# A nanobody against a streptococcal DUF1934 domain-containing protein

Target, a DUF1934 domain-containing protein from Streptococcus: MKLQLTNHIRFGDETEIIQEIHDCEWREKGGYQYLIYQNTDKEKVVIKYNETELTMSRFSNPQSIMKFFAGKKVLIALPTPMGVQQFLTDTSHYHLDCSCQKLDLHYHLLQAQTEMLFASYHLELSWD

Starting nanobody, numbered sequentially along the chain: EVQLQASGGGFVQPGGSLRLSCAASGATGLIIAMGWFRQAPGKEREFVSAILTAESSDHYYADSVKGRFTISRDNSKNTVYLQMNSLRAEDTATYYCAWLRLGSLGSFSLYWGQGTQVTVSS

This is the structural model for those sequences.
Amino acid sequence: MKLQLTNHIRFGDETEIIQEIHDCEWREKGGYQYLIYQNTDKEKVVIKYNETELTMSRFSNPQSIMKFFAGKKVLIALPTPMGVQQFLTDTSHYHLDCSCQKLDLHYHLLQAQTEMLFASYHLELSWD
Amino acid sequence: EVQLQASGGGFVQPGGSLRLSCAASGATGLIIAMGWFRQAPGKEREFVSAILTAESSDHYYADSVKGRFTISRDNSKNTVYLQMNSLRAEDTATYYCAWLRLGSLGSFSLYWGQGTQVTVSS
């Protein structure tokens, strides 16, 4: 099974399109679906999702977890060399098409204390 | 792939100064910070200093180096510098530069360069 990830990212005045294709495993358990793959750094990545939420766990050292909920701001903590930094994911668009095996996710990453914009994302996932 | 090369290390007496530089080659998009880490023999790698690439260019320092070390970068975003003043024996370590990159889902990744040795001894 192949996972295709395309993300249009805006950070300050910079914009970038990231495209990734990974061999992945798909699983279903407990009302959630899972996409499991290894990234280019040979780290395990688990994308856990349903119709309203998505959690990405990257098994780096330390572990990195991104969490999204449709139409809501979600507090997350990201490890950095300068300490753990708190952000909000602010999800404006979340669309899962199970028949086409596609997921569209639009979100902002905001600084938690100020809610100032850090970066903007238009993420598309497809698997077949 | 980004490749990082640190240079400027050497042997210096206590109280002396050194300036490290780190140059990058390859793709540099989505870099949000550049910085320095060090590792002494038998110890864990530790944070030294970082500078953000955003317009504010905020500077960060470990408590152990504040007031003695100064981080800077050039306008091209391809080189970061560490000016080390008032060096002490405990500053002896291999110094590594690192770039903090924004990942595809908003998490962060570090890219490491080859180290440069700094030795502070009388």

All structures and outcomes here are computed predictions, untested by experiment.

## Trial 1: Leu30Phe, Ser104Asp, Phe108Leu, Ser109Lys

Once these changes are in the sequence, predicted affinity is lower than for the starting nanobody, which remains the baseline. In CDR3, Asp104 loses serine's backbone hydrogen bond to target Asn7 and approaches the like-charged Glu20, while Leu108 no longer reaches target Thr80 or Phe118. These costs may outweigh Phe30's broader packing and Lys109's salt bridges to target Asp41 and Glu43.

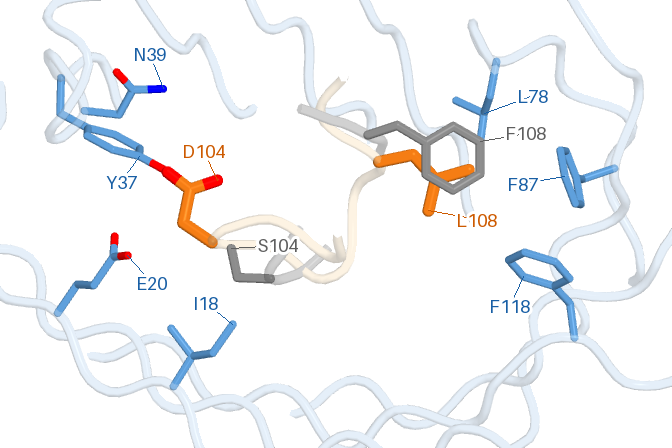
Phe108Leu and Ser104Asp (old side chains gray, new orange) with target residues in blue, including Glu20, Leu78 and Phe87. The close-ups each come from a single predicted structure, whose polar contacts are dashed; the text goes by what most predictions agree on, which may be fewer bonds.

## Trial 2: Leu30Gln, Ile32Val, Leu105Phe, Gly106Val

Bottom line on these changes: poorer predicted binding, and the baseline stays. Previously, Leu30 touches target Ile9 and Glu16, Ile32 meets Phe11 and Phe118, and Leu105 meets Met56 and Leu123. The variant cannot be placed reliably on the target, so its contacts offer no explanation.

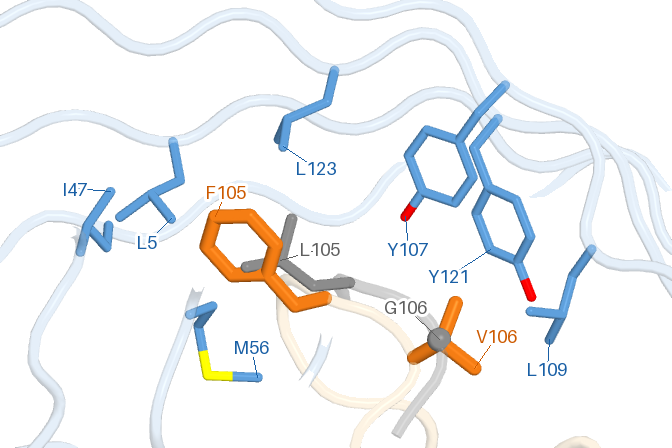
Leu105Phe and Gly106Val with target residues including Met56, Tyr107 and Leu123.

## Trial 3: Ser56Pro

The Ser56Pro change is about neutral for predicted binding and is not kept. Neither residue at this CDR2 position holds a lasting contact with the target.

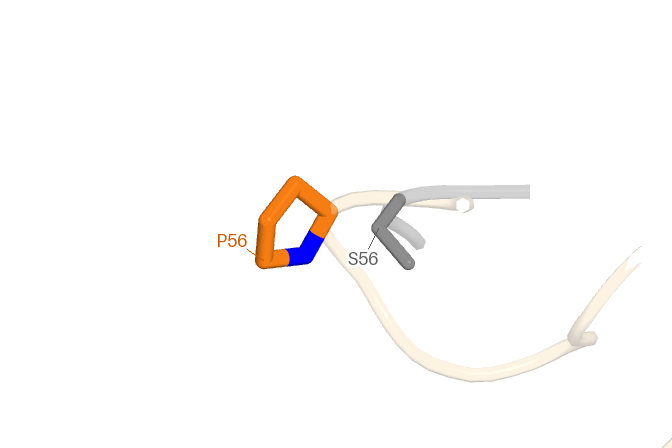
Ser56Pro, with no target residue close enough to draw.

## Trial 4: Ser107Arg

When Ser107Arg is applied, binding is predicted to strengthen greatly, and this becomes the baseline. The CDR3 serine hydrogen-bonds to target Arg58 and touches Met66; arginine instead forms salt bridges with target Asp41 and Glu43. Pairing with these acids apparently outweighs both the nearby positive charge of Arg58 and some packing lost on target Pro81 and Met82 as the pose shifts.

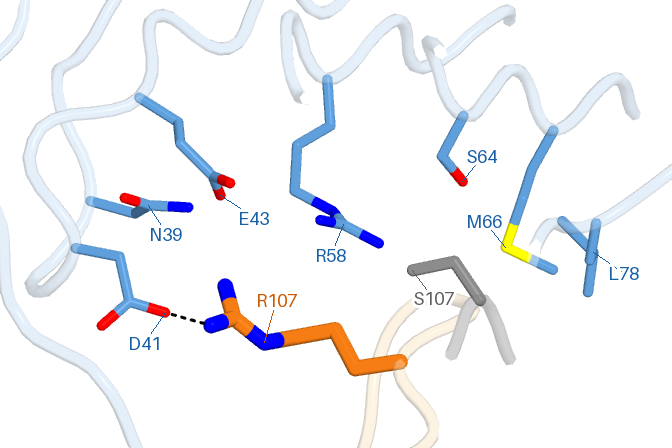
Ser107Arg with target residues including Asp41, Glu43 and Arg58.

## Trial 5: Gly29Ser, Ala33Arg, Leu52Asn, Ser104Ala

The sequence containing these changes is predicted to bind more tightly, and all four enter the baseline. In CDR1, where Ala33 has no stable contact, arginine hydrogen-bonds to target Gln85 and the backbone of Met82, Gly83 and Val84. The pose shifts, bringing framework Phe37 and Phe47 against target Met82. The other new residues touch little, and Ala104 gives up a hydrogen bond to target Asn7. Arg33 is the likeliest contributor, though this trial does not isolate it.

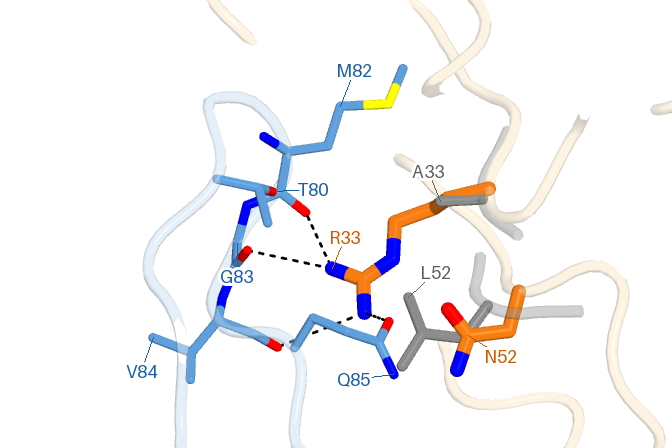
Ala33Arg and Leu52Asn, the old binder laid onto the new pose, with target Thr80, Met82, Gly83, Val84 and Gln85.

## Trial 6: Gly35Asp

Flag on Gly35Asp: a large predicted affinity loss, so it is dropped. Glycine only grazes target Met82, whereas aspartate presses against it. The pose shifts and the binder's Arg33 loses its bonds to the target backbone, suggesting little tolerance for added bulk or charge beside this methionine.

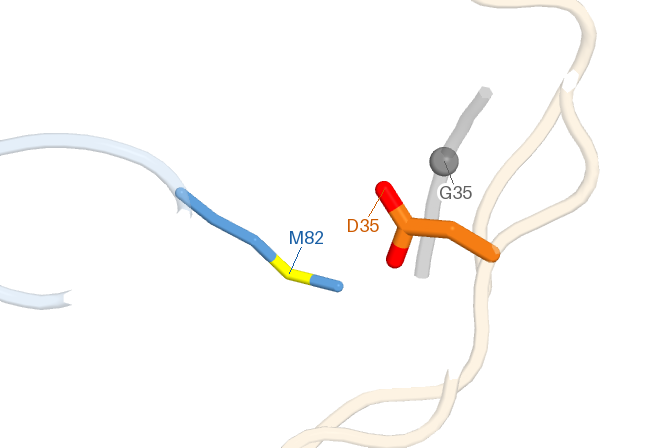
Gly35Asp beside target Met82.

## Trial 7: Arg33Leu, Asn52Ser, Arg107Ser, Phe108Gln

Once these changes are made, expected affinity is lower, and the baseline stands. Leu33 offers packing but no hydrogen bonds, and Ser107 loses the salt bridges. Gln108 bonds to the backbone of target Pro79 but gives up phenylalanine's hydrophobic contacts with Leu78 and Phe87. Any of these losses could contribute.

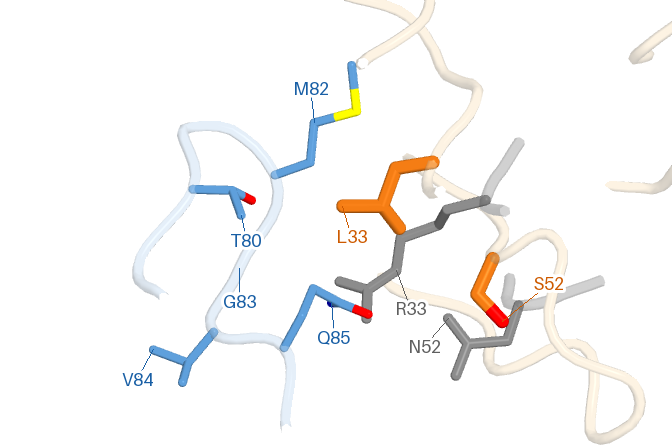
Arg33Leu and Asn52Ser with target residues including Met82 and Gln85.

## Trial 8: Gly35Phe, Asn52Tyr, Ala98Val, Leu102Asn

Bottom line on this set: much poorer predicted binding, so none is kept. In CDR3, polar Asn102 touches only target Ile9, abandoning leucine's contacts with Phe11, Phe87 and Leu109. Phe35 meets target Met82, and as with Asp35, the pose shifts and the binder's Arg33 loses its bond to that residue's backbone. Crowding and lost hydrophobic packing are both plausible causes.

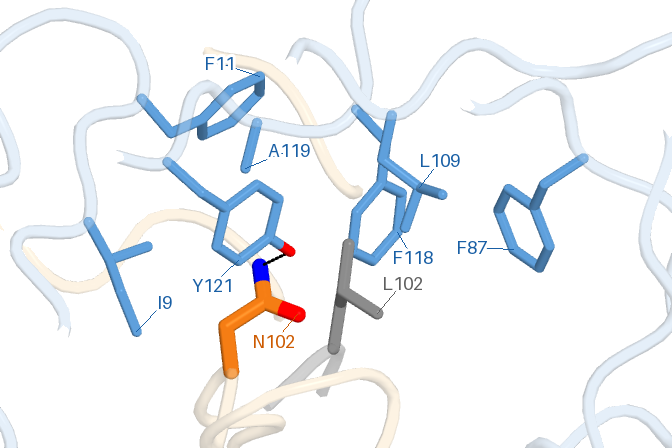
Leu102Asn with target residues including Ile9, Phe11, Phe87 and Leu109.

## Trial 9: Glu55Tyr, Gly103Ser, Gly106Arg, Arg107Pro

These changes hurt predicted binding badly and are discarded. Pro107 cannot pair with the target's acids, and Arg106 recovers a salt bridge to Asp41 alone. The backbone bonds from Gly103 to target Tyr121 and from Gly106 to target Arg58 also disappear. Tyr55's new packing on target Met116 and Phe118 evidently does not compensate.

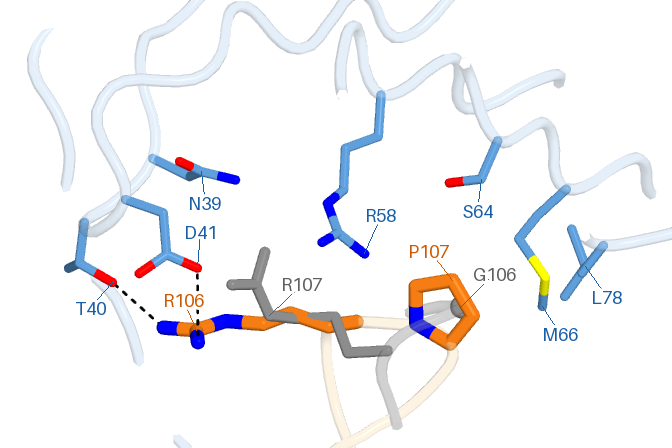
Arg107Pro and Gly106Arg with target residues including Thr40, Asp41 and Arg58.

## Trial 10: Thr53Ala

When Thr53Ala is applied, predicted binding persists roughly unchanged, as fits a CDR2 position that engages the target neither before nor after. The baseline keeps threonine.

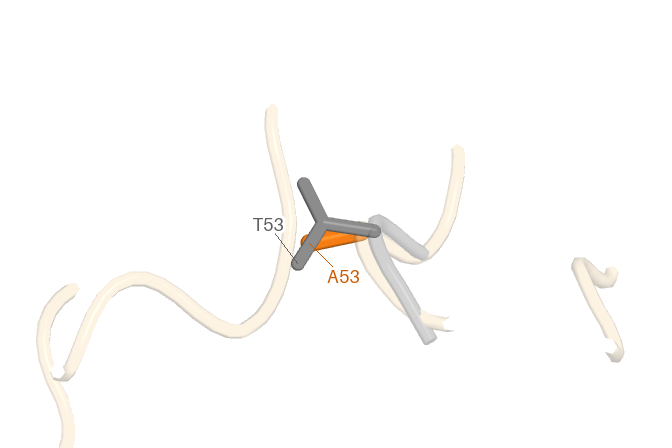
Thr53Ala, with no target residue within drawing range.

## Trial 11: Arg107His

The sequence containing Arg107His is predicted to bind far more loosely, so arginine stays. Histidine still rests against target Arg58 but forms no salt bridge with Asp41 or Glu43. It is shorter and mostly uncharged at neutral pH, which suggests that this site needs reach and positive charge.

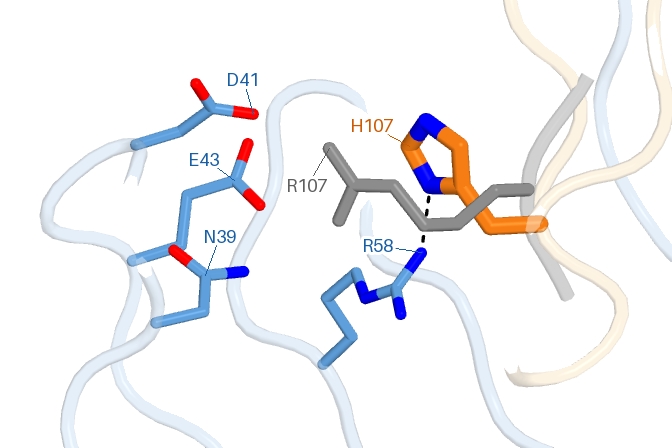
Arg107His with target Asn39, Asp41, Glu43 and Arg58.

## Trial 12: Ser109Ile

Flag on Ser109Ile: little or no predicted effect on affinity, and it is not adopted. Neither side chain at this CDR3 position settles against the target, and contacts gained and lost elsewhere seem to balance.

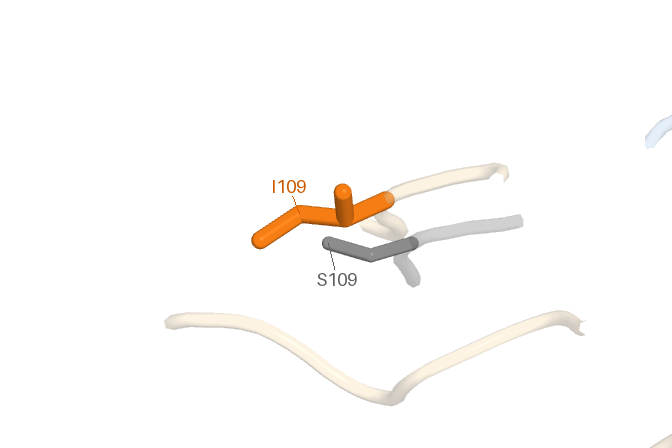
Ser109Ile, with no target residue near enough to show.

## Trial 13: Ala50Trp, Ser56His, Leu105Val, Gly106Gln

Once these changes are in place, predicted affinity is far lower, and the baseline holds. Trp50 adds a hydrogen bond to target Met82, but framework Phe47 loses its contact there. Gln106 exchanges glycine's backbone bond to target Arg58 for one to Met56, which Val105 still touches. The larger residues may disturb the fit, though the contacts identify no single cause.

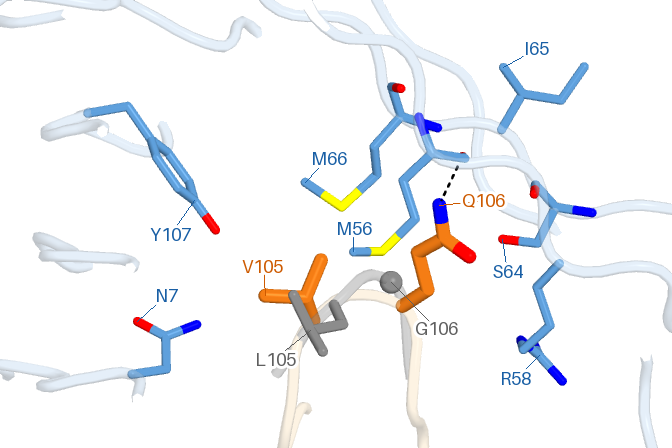
Gly106Gln and Leu105Val with target residues including Met56, Arg58 and Met66.

## Trial 14: Ser56Gly, Leu100Val, Gly106Ala, Phe108Met

Bottom line on this group: poorer predicted binding, so the baseline is retained. Ala106 preserves the backbone bond to target Arg58, but the shorter Val100 loses target Thr80, and Met108 loses target Gln85 and Phe87. Thinner packing by CDR3 is a reasonable explanation.

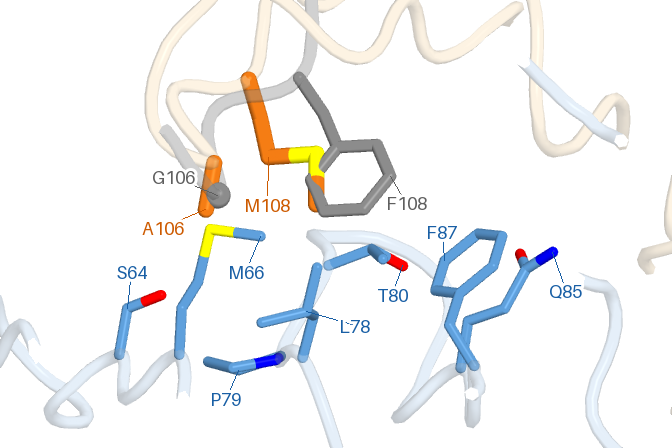
Phe108Met and Gly106Ala with target residues including Leu78, Thr80, Gln85 and Phe87.

## Trial 15: Arg33Leu

The Arg33Leu change hurts predicted binding severely and is dropped. Leucine still touches target Met82 but cannot replace arginine's hydrogen bonds, which supports their importance. The contacts do not explain why the loss is larger than in trial 7, which includes this change.

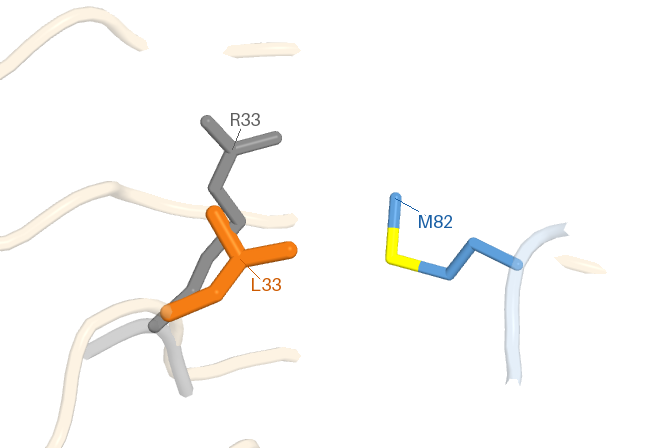
Arg33Leu, the old binder laid onto the new pose, beside target Met82.

## What this target wants from a binder

The best design comes from trial 5 and carries Gly29Ser, Ala33Arg, Leu52Asn, Ser104Ala and Ser107Arg. Its interface is modelled with confidence, and it is predicted to bind far better than the starting nanobody.

Final sequence: EVQLQASGGGFVQPGGSLRLSCAASGATSLIIRMGWFRQAPGKEREFVSAINTAESSDHYYADSVKGRFTISRDNSKNTVYLQMNSLRAEDTATYYCAWLRLGALGRFSLYWGQGTQVTVSS

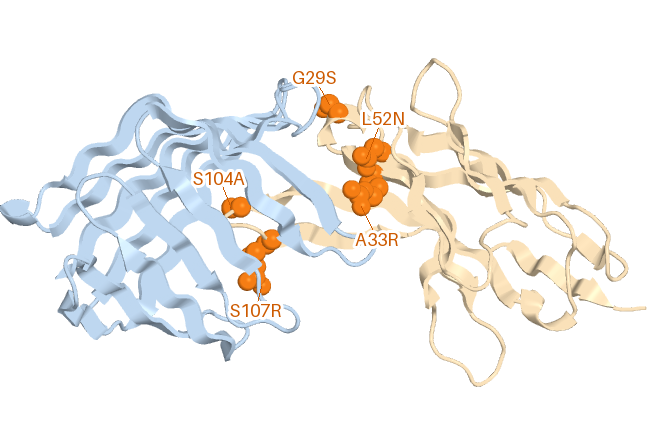
The final complex, with the target pale blue, the binder pale orange and side chains that differ from the start as orange spheres.

The predictions favor two arginines on the binder, each supported by single changes. Arg107 supplies a long, positive side chain for target Asp41 and Glu43, while Arg33 donates hydrogen bonds to the target's Met82–Gln85 stretch.

They also appear to favor hydrophobic packing, although this evidence comes from combined changes. Binder Leu102 covers target Phe11, Phe87 and Leu109, and Phe108 covers target Leu78, Thr80 and Phe87. Binder Phe37, Phe47, Leu100 and Leu110 gather around target Met82, while Gly103 and Gly106 make backbone bonds to the target.

The predictions argue against aspartate at binder position 35, and more tentatively against bulk at 35, 50 or 106, an acid at 104, and smaller or polar residues at 102 and 108. Single changes at 53, 56 and 109 make little predicted difference.